Engineer: The site on ribosome-binding factor A from Candidatus Berkelbacteria mixes hydrophobic side chains, charged groups and exposed backbone. How does a minibinder cover the greasy parts while compensating polar groups for the water they lose?

The target sequence is: MSHRQEKLSALFKKEISILIQETIPEEMGIVTLTELELTANIKEAKVYISLLDKSKEKEALKILNANSKGFQYFLGRKFRMKFTPKLIFLIDHGLDNIEKIDKILRKVSKK

The starting binder is: QNEAQLRRLKRRYRKNKKFFKKLLKLLKKAKRLASSGDEEARKIYLELLRQYPIIKENIRIMAEAIRENQ

The two are predicted to dock like this:
């Protein structure tokens, strides 16, 4: 990833993190942007999110992807971009199971 | 509209800070159990170490946004 792509990725990550918090309903629980991946041609940005409540993953993705064009438009205007990457929201499965971790550690510590 | 969004962001920020405190407690417990040789606790410790900076950064971003809109 080039130096310019790294700077753009950081700016997008910051702004998209706030857009998620402003858009996602509170009943979805804690939603975290874990990673943003710009393609080499900067036509797409894959936005990985993790939900604490795994039962809400499909609904959260539906909401965020339904808003992705609005987010894209906002970013393009804010950063005065001629061409703004398309946002694709995806689930980060590698950060799951904090609730399971709590249960496991409680069980281990009782031993 | 902006005030409602700011109130919502503040609520999310507080909720995430609560969760982060829980994450820190789990990290400390996992580290202790891993040090005593528990293999499952060691795997959990490494996963929490990976998650910790990500959660912290998301909270920092929310705090910054709240300050900028007050």

Analyst: We can take each mutation against the parent sequence, meaning the best design so far. All structures and binding outcomes here are computer predictions, not measurements.

Engineer: Start with N to K at position 58, in the binder's second helix. The asparagine touches target T32 and hydrogen-bonds to the L33 backbone. Would that be expected to raise or lower binding?

Analyst: Lower it, most likely by a lot, so N58 stays. Lysine bonds to target T32 and the V31 backbone, but the L33 bond disappears. The short amide probably fits this strand better than a long, charged chain.

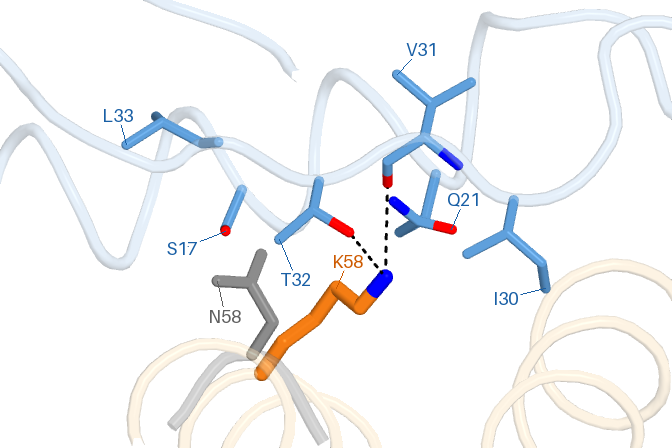
N to K at position 58 near target T32 and L33, with the old side chain gray, the new one orange and target residues blue. Throughout, dashed lines are the polar contacts of just the one model drawn; a bond that most other predictions lack is treated as absent in the text.

Engineer: In the first helix, take R to M at position 8 with K to E at position 15. The arginine bonds to the target's I24 backbone, and the lysine grazes E26 and I30. How is the favourability of binding affected?

Analyst: It is predicted to stay about level, and neither is kept. Methionine trades the backbone bond for contact with target E22, while glutamate only brushes I30. Gains and losses may cancel.

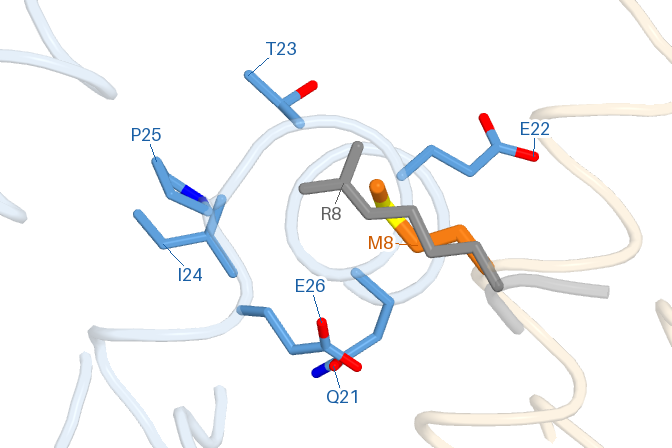
R to M at position 8, beside target Q21 through E26.

Engineer: Tell me whether S to D at position 35, where serine has no lasting target contact, leaves binding better or worse.

Analyst: Neither; modelled binding looks about equal, so serine remains. Aspartate also makes no lasting contact, which probably explains the indifference.

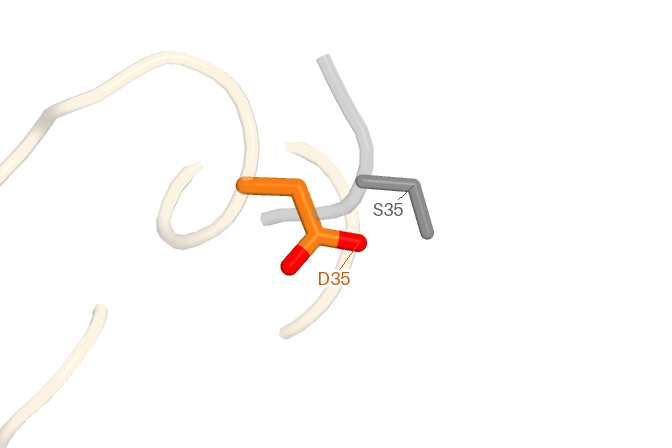
S to D at position 35, with no target residue near enough to show.

Engineer: Binder F19 rests against target I30, L52 and I98. What does F to Q at position 19 do to affinity?

Analyst: It leaves predicted affinity about where it is, and F19 stays. The binder shifts, and glutamine touches target G29 and I30, bonding to the I30 backbone. That bond may offset the lost hydrophobic contact.

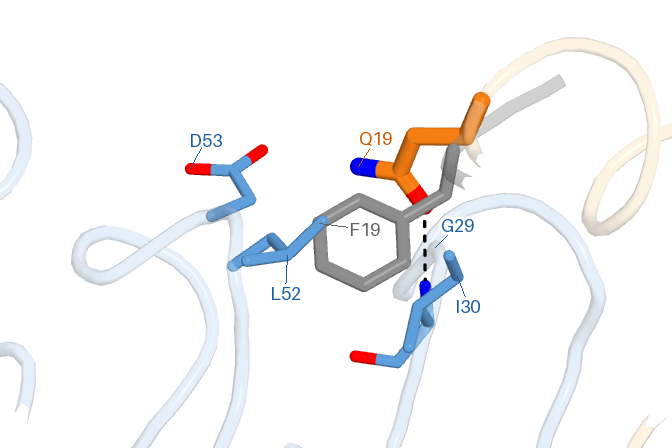
F to Q at position 19 near target G29, I30 and L52, with the old binder overlaid on the new pose.

Engineer: The binder's N-terminal glutamine has no stable partner on the target. Does Q to M at position 1 enhance binding?

Analyst: Yes, predicted binding improves, and M1 enters the parent sequence. It only grazes target E22, while binder R8 and R12 rearrange their contacts. These changes do not clearly explain the gain.

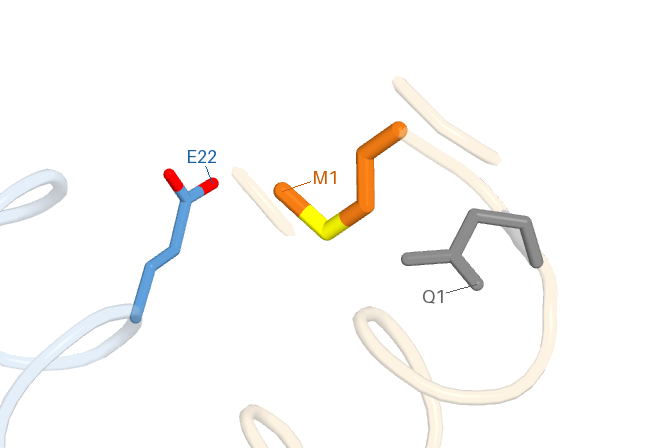
Q to M at position 1 near target E22, with the old binder overlaid on the new pose.

Engineer: Binder R8 now bonds to the target's E22 backbone and lies against E26. Is binding better with R to N at position 8?

Analyst: No, it is predicted to be worse, so this step is dropped. Asparagine bonds to the target's Q21 backbone instead, and binder R12 also stops leaning on target E26. The cost may lie in that disturbed neighbourhood.

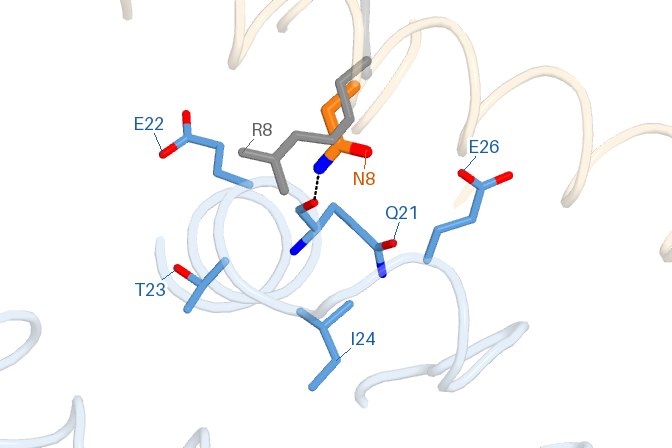
R to N at position 8, near target Q21, E22 and E26.

Engineer: Now pair R to N at position 8 with R to N at position 12. Binder R12 touches target Q21, I24 and E26, and bonds to the Q21 and I24 backbone. Should binding rise or fall?

Analyst: Rise, most likely, and both mutations join the parent sequence. Binder N8 bonds to the backbone of target Q21, E22 and I24, while binder N12 preserves the Q21 and I24 bonds. Since N8 alone is unfavourable, position 12 makes the difference here, perhaps because removing its bulky arginine lets both amides settle against the backbone.

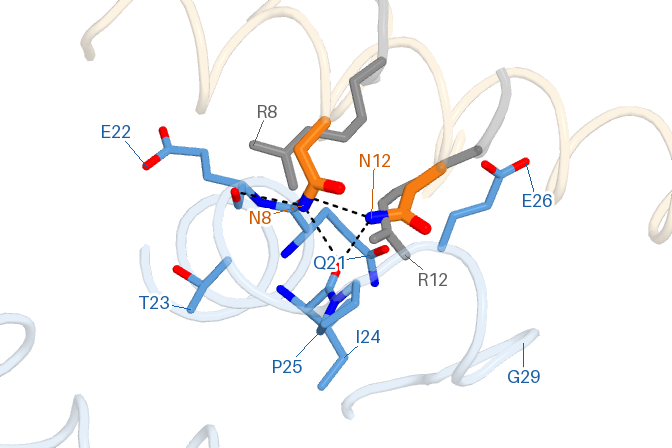
R to N at positions 8 and 12, near target Q21, E22 and I24.

Engineer: In the second helix, binder Q51 currently hydrogen-bonds to target S50. How does Q to L at position 51 affect the favourability of binding?

Analyst: It goes up in the prediction, and L51 is carried forward. Leucine nestles against target T34, G94 and L95. This patch seems to reward nonpolar coverage more than a hydrogen bond.

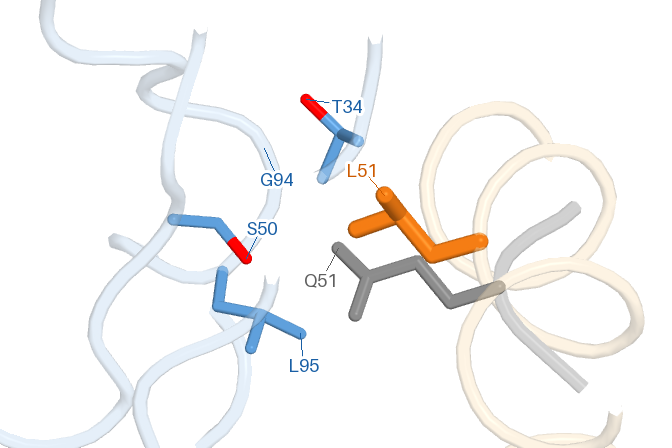
Q to L at position 51, among target T34, S50, G94 and L95.

Engineer: Binder L26, in the first helix, contacts target I98 and I101. Is binding better or worse with L to M at position 26?

Analyst: Neither, by the prediction, so leucine stays. Methionine keeps both contacts and reaches target D102. Either side chain apparently covers the isoleucines adequately.

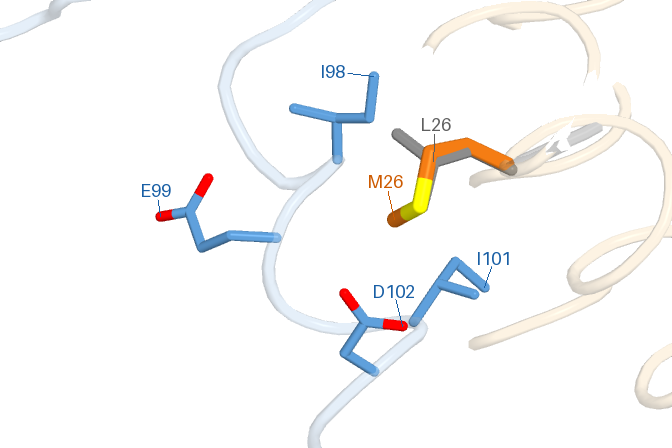
L to M at position 26, near target I98, I101 and D102.

Engineer: The next step combines M to G at position 1 with N to D at position 12. The methionine touches target E22, and the asparagine bonds to the Q21 and I24 backbone. What happens to affinity?

Analyst: Predicted affinity falls sharply, and both are discarded. Glycine loses hold of the target, and aspartate touches target Q21 without the backbone bonds. Binder N8 loses bonds too. Aspartate's charged side chain cannot donate hydrogen bonds to carbonyls, a plausible cause, though glycine may share the blame.

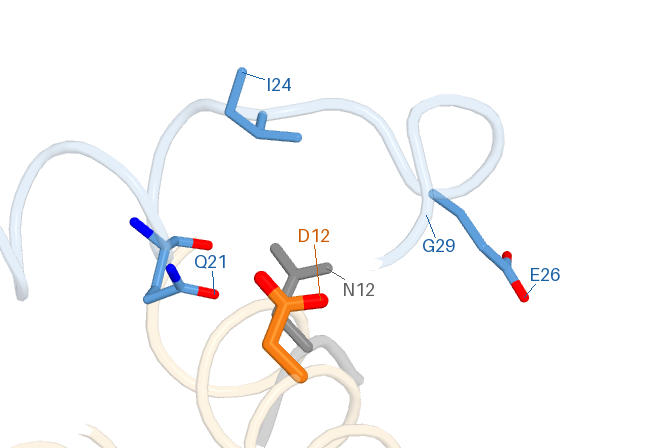
N to D at position 12, near target Q21, I24 and E26.

Engineer: Does N to Y at position 12, replacing that same backbone-bonding asparagine, enhance binding?

Analyst: No, it greatly reduces computed binding, so N12 stays. Tyrosine touches target Q21, I24 and G29, but its backbone bonds go to P25 and G29. Binder N8 and N16 each lose some contact, suggesting that the ring disrupts the local fit.

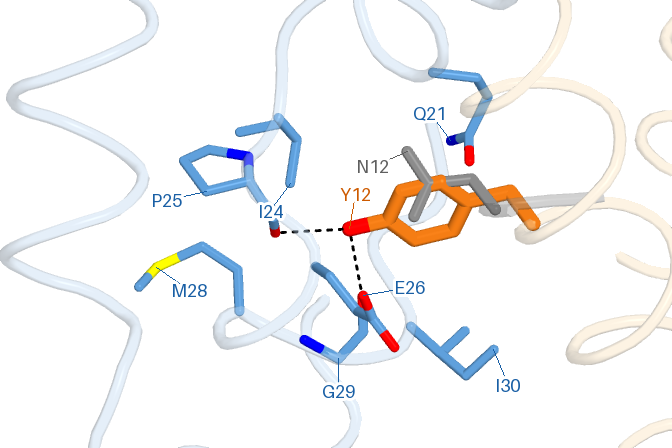
N to Y at position 12, near target Q21, I24, P25 and G29.

Engineer: Consider K to Y at position 15 with L to H at position 26. The lysine touches target E26 and bonds to its backbone, while the leucine covers I98 and I101. Does this bind better?

Analyst: No, the prediction is about the same, and the parent sequence stands. Tyrosine still touches and bonds to target E26. Histidine keeps the isoleucine contacts and bonds to target D102, so each seems a workable substitute.

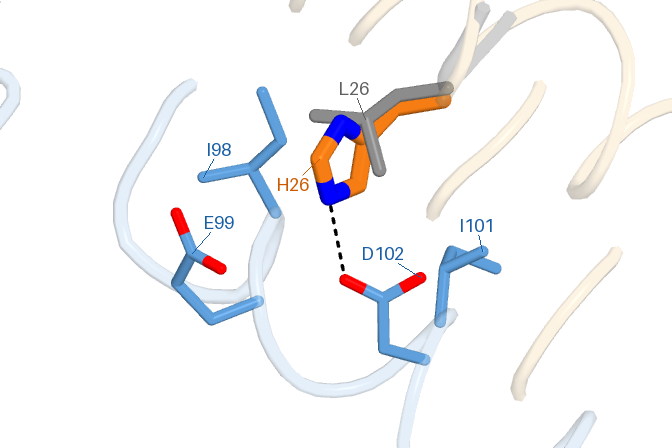
L to H at position 26, near target I98, I101 and D102.

Engineer: Binder N8 bonds to the backbone of target Q21, E22 and I24, and binder L9 leans on target Q21. Would N to S at position 8 with L to T at position 9 raise or lower binding?

Analyst: Neither; expected binding is about unchanged, and the pair is not kept. Serine retains the target Q21 and E22 bonds, while threonine only skims those residues. Another small hydrogen-bond donor appears sufficient at position 8.

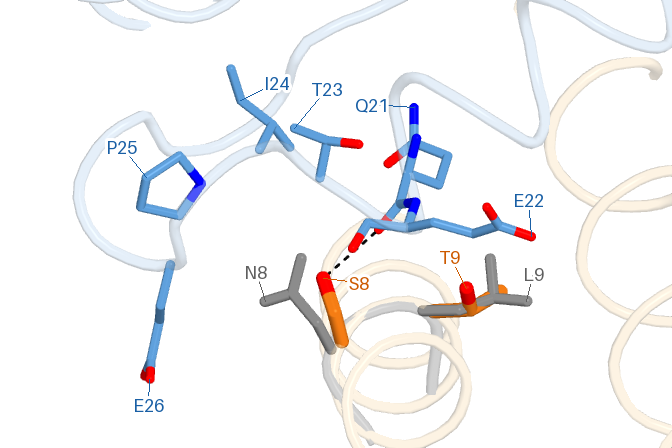
N to S at position 8 and L to T at position 9, beside target Q21 through E26.

Engineer: Binder N16, in the first helix, touches target I30. How does binding respond to N to K at position 16?

Analyst: It is essentially unaffected in the prediction, so N16 remains. Lysine keeps that contact and adds bonds to target T32 and the V31 backbone. Desolvating and ordering a lysine may cost what those bonds return.

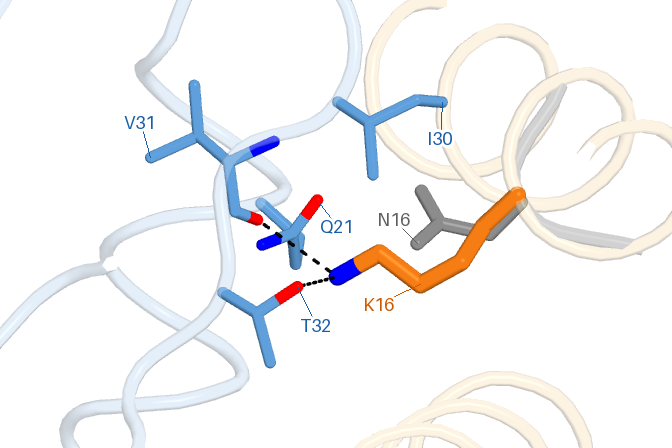
N to K at position 16, near target I30, V31 and T32.

Engineer: Binder L51 sits against target T34, G94 and L95. Tell me whether L to V at position 51 leaves binding better or worse.

Analyst: Worse, as modelled, so leucine is retained. Valine reaches only target L95, and binder L26 loses its isoleucine contacts. Hydrophobicity alone seems insufficient without leucine's reach.

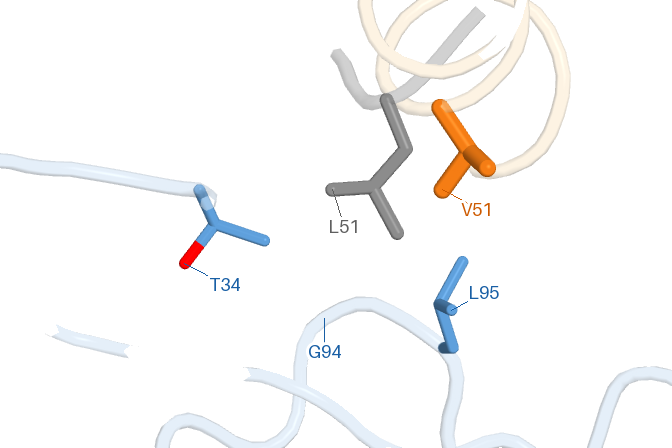
L to V at position 51, near target T34, G94 and L95.

Engineer: Next door, binder R50 forms a salt bridge with target D92. What does R to P at position 50 do to affinity?

Analyst: It reduces predicted affinity, and R50 stays. Proline has no lasting target contact, the binder shifts, and its F19 and L26 leave target I98. Both the lost salt bridge and proline's tendency to distort helices could contribute.

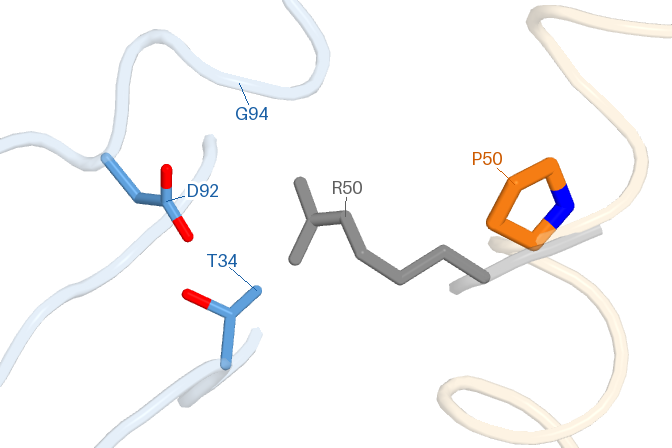
R to P at position 50, near target T34, D92 and G94.

Engineer: Which design comes out best overall?

Analyst: The one carrying M1, N8, N12 and L51. It is predicted to bind far better than the start, with a confidently modelled interface.

Its sequence is: MNEAQLRNLKRNYRKNKKFFKKLLKLLKKAKRLASSGDEEARKIYLELLRLYPIIKENIRIMAEAIRENQ

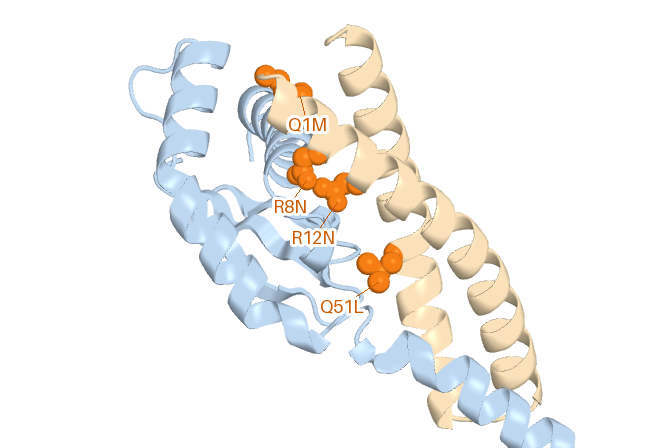
The final complex, with the target pale blue, the binder pale orange and side chains that differ from the start as orange spheres.

Engineer: So what does this target want from a binder?

Analyst: The predictions favor small, neutral hydrogen-bond donors at binder positions 8 and 12 together, facing the target backbone from Q21 to I24. They favor leucine at 51, spanning target T34, G94 and L95, asparagine at 58 against the L33 backbone, and arginine at 50 beside D92. Methionine at 1 helps for unclear reasons. Binder positions 19 and 26 cover hydrophobic surface around target I30, I98 and I101, but tolerate some polar replacements.

They argue against tyrosine and probably aspartate at 12, asparagine at 8 while 12 remains arginine, lysine at 58, the shorter valine at 51 and proline at 50. New hydrogen bonds alone do not ensure better predicted binding; the side chain also needs a size and shape that suit its neighbours.